Substitutions in a minibinder against a DUF488 domain-containing protein

The target is a DUF488 domain-containing protein from Actinomycetota.

Target sequence: MTATIVSVGYQGRSVDELIDVLRTGEVELLVDVRLNPISRKPGFSKKPLSQALAEAGIGYRHERALGNPRDNRDPFDRERYEAYLLEVGSAALVEMLELAKSVRIALLCFEREHSDCHRSCILDFAAQKHAVRMLKL

Starting binder sequence: SFTEEGFAALERYERSGESNRELVRRVLRRVRRYKRGVSRREFRRVRRFLRRLATYPPRIARRVMRRFIEEDGLEDFLRAIQ

Predicted structure:
């Protein structure tokens, strides 16, 4: 049985628009893979975001261990992030994959485009090593 | 067996309205009695995974726990974390 993991970014979306997208993907649990879950965009910092999701019946989990390290930004180095994922993020990755067997999850970061974000590295690894398909929304 | 006792814990949780935390505690006691034996490292990983269910909506916690206690569920998890 192949698990589906949703890829989603909040760039250009309100919280209500994000929730609509998550419902289209039948997402049950949002896994926030931002290193720091803070945003100047209204409603997207951890606490208000998790509250809005809870009101919509969607679970929330911040997974800092899957975040992109601060010193790996501008420019983003994919190979460096992949090494970090295998060394530091591996426990969180395994646990995420175990959740995905039972629950429709989405990985959240800022970038609207899947390929612009470290979440693409997470999902490429998952799809390569496990029975996972991605759904980009 | 682990699976039988796990399903008994799930039925109690569903009928009584126990918290996710109480469900997790009951199942963790059964993991300690798993007849294959669970190493100290393995137990820490199982505990960390299951305790996070306490923060999820009950329906999600139930579904994840059910998969964990079904036949081969614990063994599959232990294999994944090796």
């Amino acid at each position: 049985m192949t698990a589906t993991i949703v890829s989603v970014g909040y760039q250009g979306r309100s919280v209500d628009e994000l929730i609509d997208v998550l419902r289209t993907g039948e997402v049950e649990l949002l896994v926030d893979v931002r290193l720091n879950p803070i945003s100047r965009k209204p409603g997207f910092s951890k606490k208000p975001l998790s509250q809005a999701l809870a009101e919509a019946g969607i679970g929330y989990r911040h997974e800092r261990a899957l975040g992109n390290p601060r010193d790996n930004r501008d420019p983003f180095d994919r190979e460096r992030y992949e090494a970090y994922l295998l060394e530091v993020g591996s426990a969180a990755l395994v646990e995420m994959l175990e959740l995905a067997k039972s629950v429709r999850i989405a990985l959240l970061c800022f970038e609207r485009e899947h390929s612009d974000c470290h979440r693409s590295c997470i999902l490429d690894f998952a799809a390569q090593k496990h029975a996972v398909r991605m759904l980009k929304l | 067996s682990f699976t039988e006792e796990g399903f008994a814990a799930l039925e109690r949780y569903e009928r009584s309205g126990e918290s996710n935390r109480e469900l997790v505690r009951r199942v963790l006691r059964r993991v300690r009695r798993y007849k294959r034996g669970v190493s100290r490292r393995e137990f820490r990983r199982v505990r960390r995974f299951l305790r996070r269910l306490a923060t999820y909506p009950p329906r999600i916690a139930r579904r994840v726990m059910r998969r964990f206690i079904e036949e081969d569920g614990l063994e599959d998890f232990l294999r994944a974390i090796q």

All structures here are computed, and the effect of each substitution is inferred from a prediction of the interface rather than measured.

The first variant combines R52->W and V64->F. In the starting template, R52 of binder helix 3 lies against the target's R61 and forms salt bridges with its E63 and E95, while V64 of helix 4 touches target L99. The modelled interaction gets much weaker. The binder cannot be placed reliably, so there are no new contacts to read. Either large ring may crowd the interface.

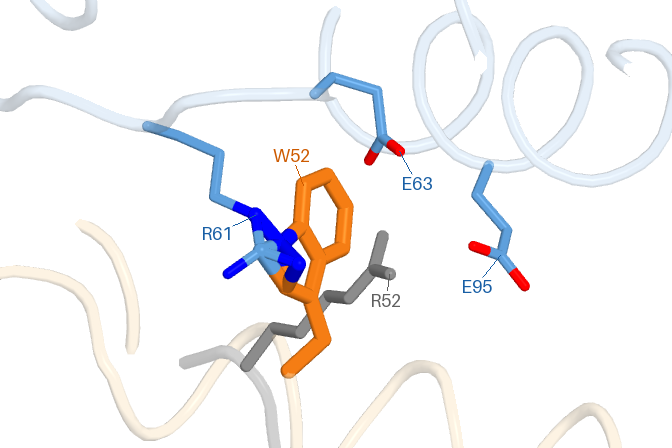
R52->W near target R61, E63 and E95, with the old side chain in gray, the new one in orange and target residues in blue. Each close-up shows one of several predicted models, with close polar atoms joined by dashes; the text goes by what most predictions agree on, which may be fewer bonds.

Next, R52->Y is paired with R67->K. Binder R52 bridges to target E63 and E95, and R67, in helix 4, rests against the like-charged target K101. This pair weakens the modelled interaction. Y52 keeps contact with target R61 but has no salt bridges, and K67 touches target K101 and S102, still positive beside positive. Neither substitution can be blamed alone.

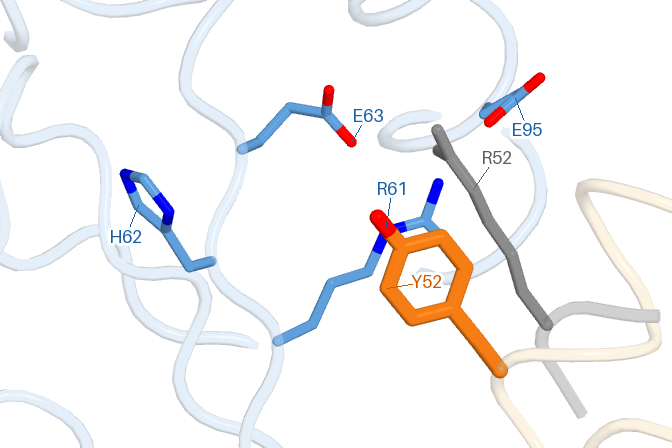
R52->Y with target R61, H62, E63 and E95.

F49->L replaces a helix 3 ring that lies across E95, E98 and L99 on a target helix. The modelled interaction is far weaker. L49 still reaches E95 and L99 but loses E98, and a new salt bridge from binder R59 to target E28 does not compensate. The patch probably needs the breadth of the ring as well as its hydrophobicity.

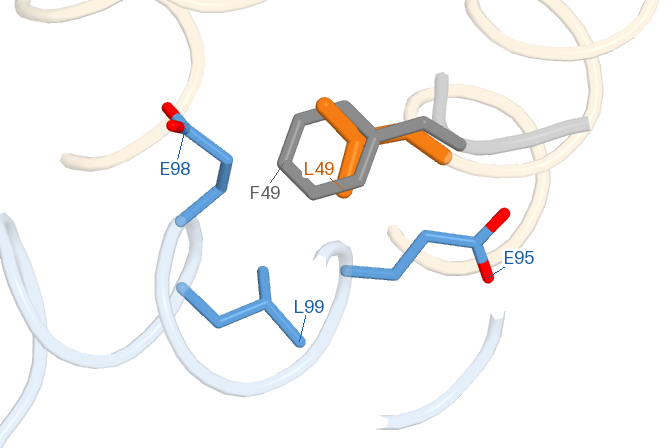
F49->L with target E95, E98 and L99.

R52->G removes the side chain that meets target R61, E63 and E95. The modelled interaction is essentially unchanged, and the starting design remains the template. G52 only grazes target R61, which now takes a hydrogen bond from binder Y56. The salt bridges of R52 appear dispensable here, perhaps because repulsion from R61 offsets their benefit.

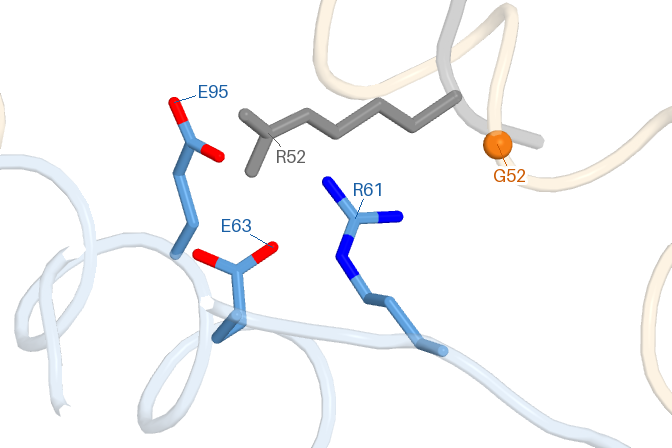
R52->G with target R61, E63 and E95.

R45->Q and I60->Q come together. R45, in binder helix 3, touches target A91 and pairs with E95, while I60, in helix 4, contacts target E28 and V103. The modelled interaction weakens sharply, and no dependable binding mode emerges. Glutamine removes a charge at one position and a nonpolar surface at the other, and either could matter.

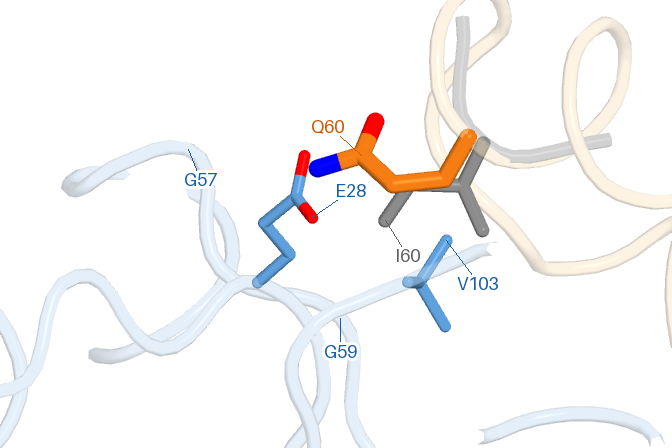
I60->Q with target E28, G57, G59 and V103.

I60->V and R63->K both fall in binder helix 4, where I60 meets target E28 and V103, and R63 bridges to E28 and touches S102. The modelled interaction gets stronger, and this variant becomes the template. V60 stays against target E28, while K63 keeps the salt bridge and reaches V103. Binder V64 also gains target V103 and binder P57 gains target I58, although binder R59 loses its hydrogen bond to the backbone of target G57. The two smaller side chains may together let the helix settle more snugly.

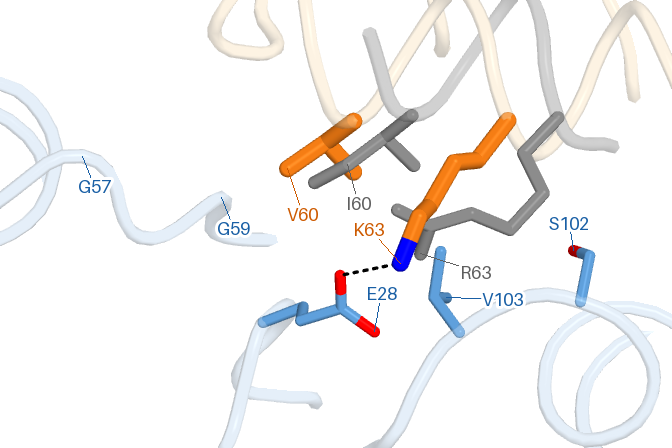
R63->K and I60->V with target E28, G57, G59, S102 and V103.

The next variant carries R52->K and A80->E. In this template R52 lies against target R61 and pairs with E63, and A80, in helix 5, only brushes target V94 and E98. The result is a much weaker modelled interaction. K52 bridges to target E63 and E95, and E80 contacts target V94 and hydrogen-bonds to H130. However, binder R45 loses its salt bridge to E95, and binder R48 its bridge to E63. The new contacts may come at the expense of more useful ones.

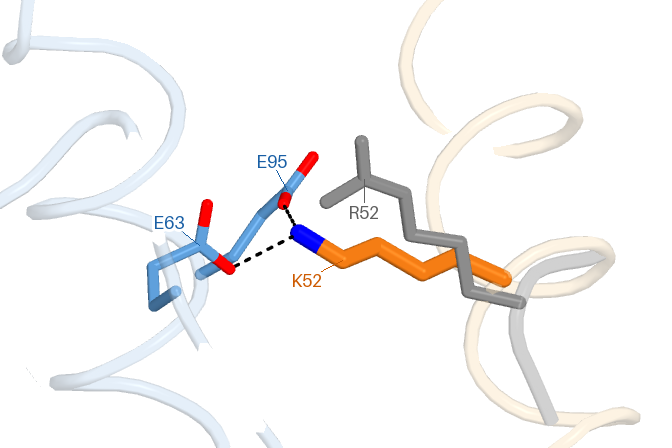
R52->K with target E63 and E95, the old binder laid onto the new pose.

R52->M and A80->G alter the same binder positions, the partner of target R61 and E63 and the alanine skimming target V94 and E98. The modelled interaction weakens. M52 touches target R61 and L99 without a salt bridge, and G80 hardly reaches V94. Glycine may loosen helix 5, but its effect cannot be separated from that of methionine.

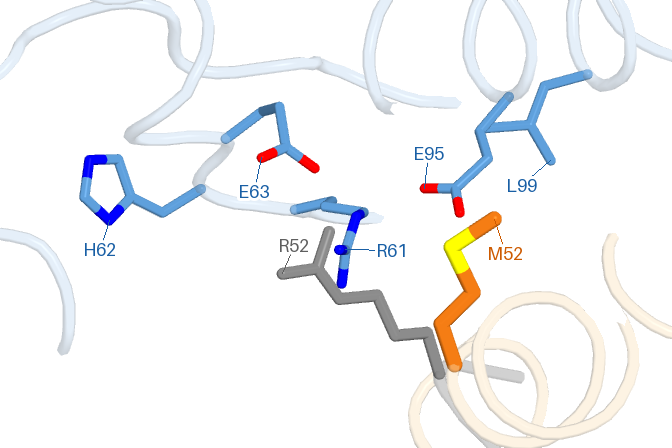
R52->M with target R61, H62, E63, E95 and L99.

R45->Y is combined with P57->L. Binder R45 meets target A91 and E95, and P57, in the loop between helices 3 and 4, rests on target I58 and G59. Much of the modelled interaction is lost, and the binder's placement becomes uncertain. The cause could be the missing salt bridge, or a loop no longer stiffened by proline.

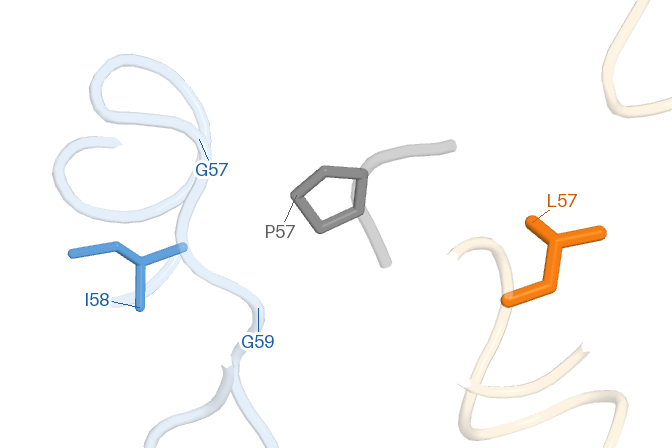
P57->L with target G57, I58 and G59, the variant laid onto the earlier design's pose.

R48->L and F49->L change neighbors in binder helix 3. R48 bridges to target E63 and E95 near R61, and F49 covers target E95, E98 and L99. The modelled interaction falls off steeply. L48 finds no lasting partner, L49 again misses E98, and binder R45 loses its bridge to E95. F49->L alone was already very costly, so the importance of R48 remains open.

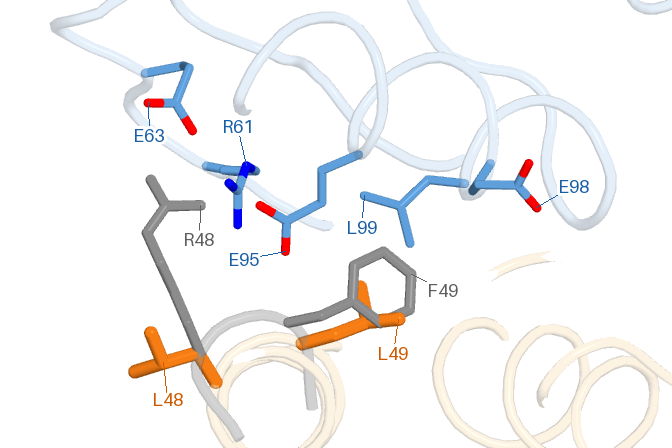
F49->L and R48->L with target R61, E63, E95, E98 and L99.

V64->R replaces the helix 4 valine that touches target L99 and V103. The modelled interaction becomes far weaker, with no trustworthy arrangement of the complex. A long, charged side chain probably cannot fit against this nonpolar pair. A preference for something compact would also fit the earlier variant containing F64.

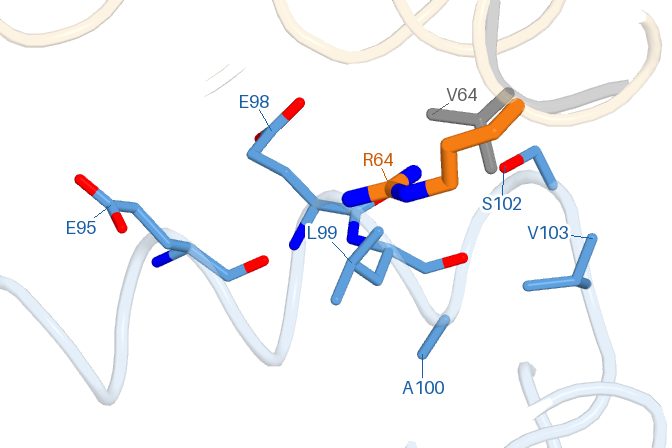
V64->R with target E95, E98, L99, A100, S102 and V103, the variant laid onto the earlier design's pose.

R67->H changes a binder arginine that touches target S102 and sits close to the positive K101. This strengthens the modelled interaction, and the substitution joins V60 and K63 in the template. H67 lies against both K101 and S102. Histidine is mostly uncharged at neutral pH, so it likely keeps the contact while easing repulsion, which the earlier lysine could not do.

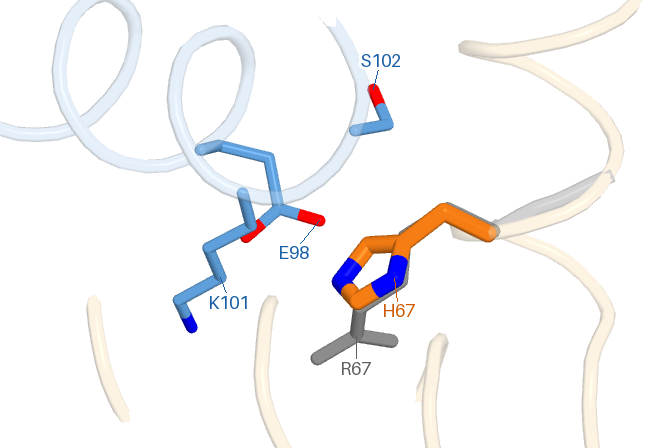
R67->H with target E98, K101 and S102.

Y34->H alters a binder loop residue with no lasting contact to the target. The modelled interaction holds steady, and the template keeps Y34. H34 also stays clear of the target, as expected for a position outside the interface.

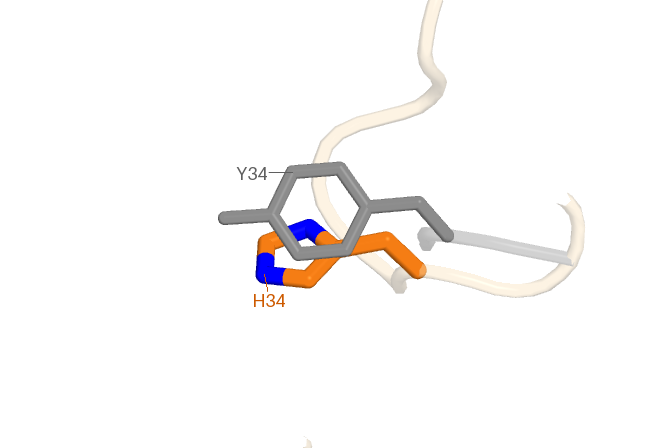
Y34->H, with no target residue close enough to be drawn.

R45->L comes with P57->A. Binder R45 now hydrogen-bonds to the backbone of target A91 as well as pairing with E95, and binder P57 lies along target G57, I58 and G59. A far weaker modelled interaction follows, and the binder has no well-defined position. Leucine cannot make the polar bonds of arginine, and alanine lacks the ring of proline, so either loss may be responsible.

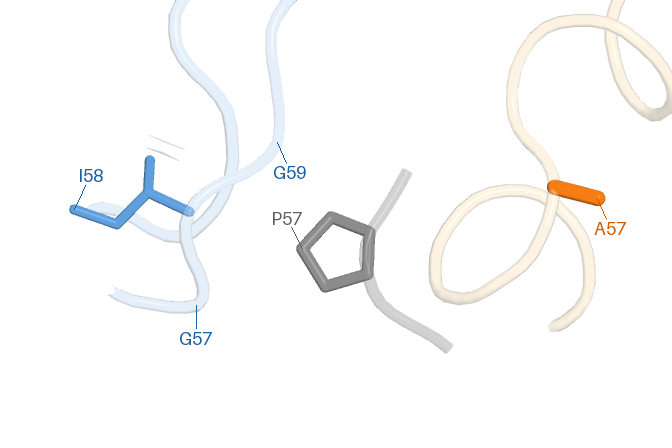
P57->A with target G57, I58 and G59, the variant laid onto the earlier design's pose.

T55->D and D76->R involve binder T55, in helix 3, which just brushes target Y60, and D76, in helix 5, which has no regular target partner. There is no appreciable change in the modelled interaction, and neither substitution is kept. D55 makes no lasting contact, and R76 comes near the like-charged target K101. Both positions seem peripheral.

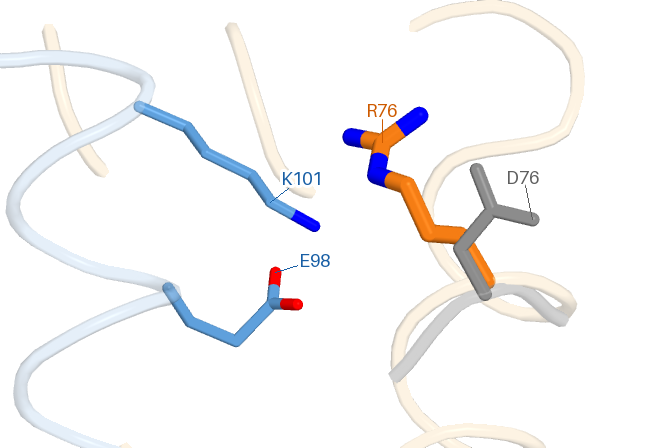
D76->R with target E98 and K101.

V60->Y and K63->Y replace the helix 4 residues that meet target E28, with K63 supplying a salt bridge and also touching target V103. The modelled interaction is greatly weakened, and the prediction gives no reliable docking. Two rings probably overfill a region where smaller side chains were favored, and Y63 cannot form the salt bridge.

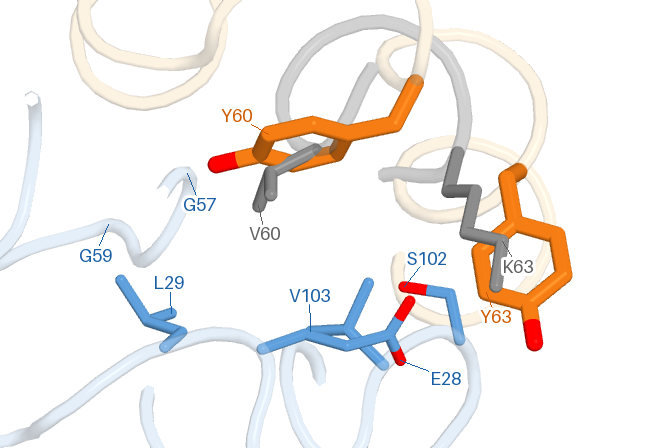
K63->Y and V60->Y with target E28, L29, G57, G59, S102 and V103, the variant laid onto the earlier design's pose.

F49->Q and V60->G remove the binder's ring over target E95, E98 and L99 and its valine against target E28. The modelled interaction ends up much weaker, leaving the binding mode unresolved. Losing the ring may be enough, given the result with L49, though glycine could also unsettle helix 4.

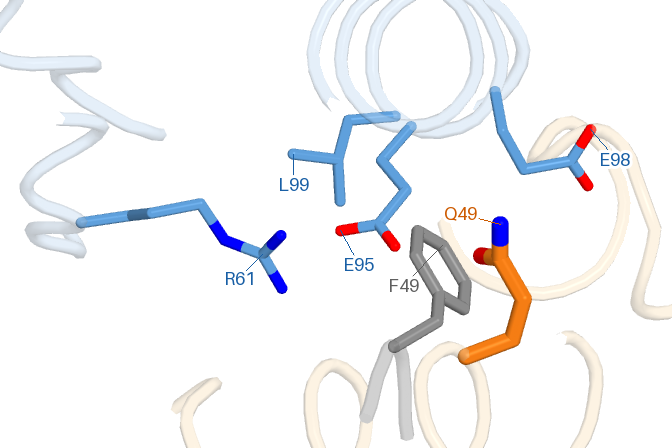
F49->Q with target R61, E95, E98 and L99, the variant laid onto the earlier design's pose.

D76->R now appears alone, replacing the helix 5 aspartate that has no steady hold on the target. The modelled interaction stays about the same, and the template retains D76. R76 again approaches target K101. Like charge seems tolerable from this position, perhaps because an exposed arginine can turn toward solvent.

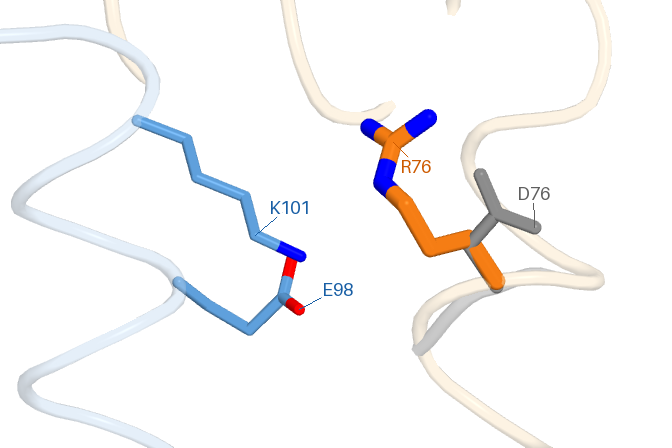
D76->R on its own, with target E98 and K101.

R52->Y is joined by H67->E. Binder R52 contacts target R61 and E63, and H67 rests on target K101 and S102. The modelled interaction gets far weaker. The binder shifts, neither Y52 nor E67 keeps a target contact, and binder Y56 loses its hydrogen bond to target R61. Glutamate might have paired with K101, but no such bridge appears. Both variants containing Y52 fare poorly, though each carries another substitution.

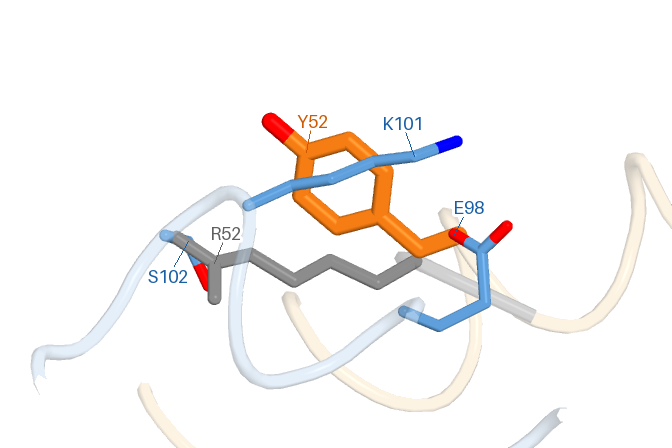
R52->Y with target E98, K101 and S102, the old binder laid onto the new pose.

The best design overall carries I60->V, R63->K and R67->H. Its modelled interaction is stronger than that of the starting binder, and its interface is predicted with confidence.

Final binder sequence: SFTEEGFAALERYERSGESNRELVRRVLRRVRRYKRGVSRREFRRVRRFLRRLATYPPRVARKVMRHFIEEDGLEDFLRAIQ

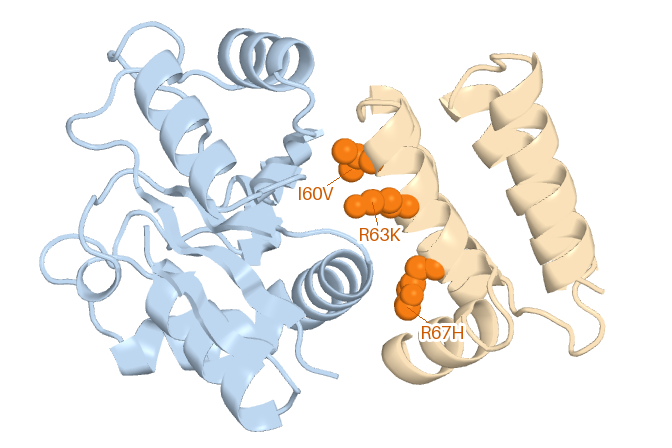
The whole final complex, with the target in pale blue, the binder in pale orange and the side chains that differ from the start as orange spheres.

For this target, the predictions favor a broad aromatic ring at binder position 49, over target E95, E98 and L99, and a compact nonpolar residue at 64, against target L99 and V103. At 67 they favor histidine over arginine beside target K101 and S102. Near target E28, they favor valine at binder position 60 together with lysine at 63. Leucine at 49 and arginine at 64 are the clearest things to avoid, and paired tyrosines at 60 and 63 also do badly.

The modelled interface also draws on binder R45 and R48, whose positive charges meet target E95 and, for R48, E63, and on binder P57, which follows target G57 to G59. These were only changed alongside other residues, so the case for keeping them is less direct. Binder Y56, R59 and F77 contact target L29 and R61, E28, and E98 respectively, but are untested. Binder position 52 tolerated glycine in the starting design, although no variant that replaced its arginine did better. Positions 34, 55 and 76 accept the substitutions tried with little predicted effect.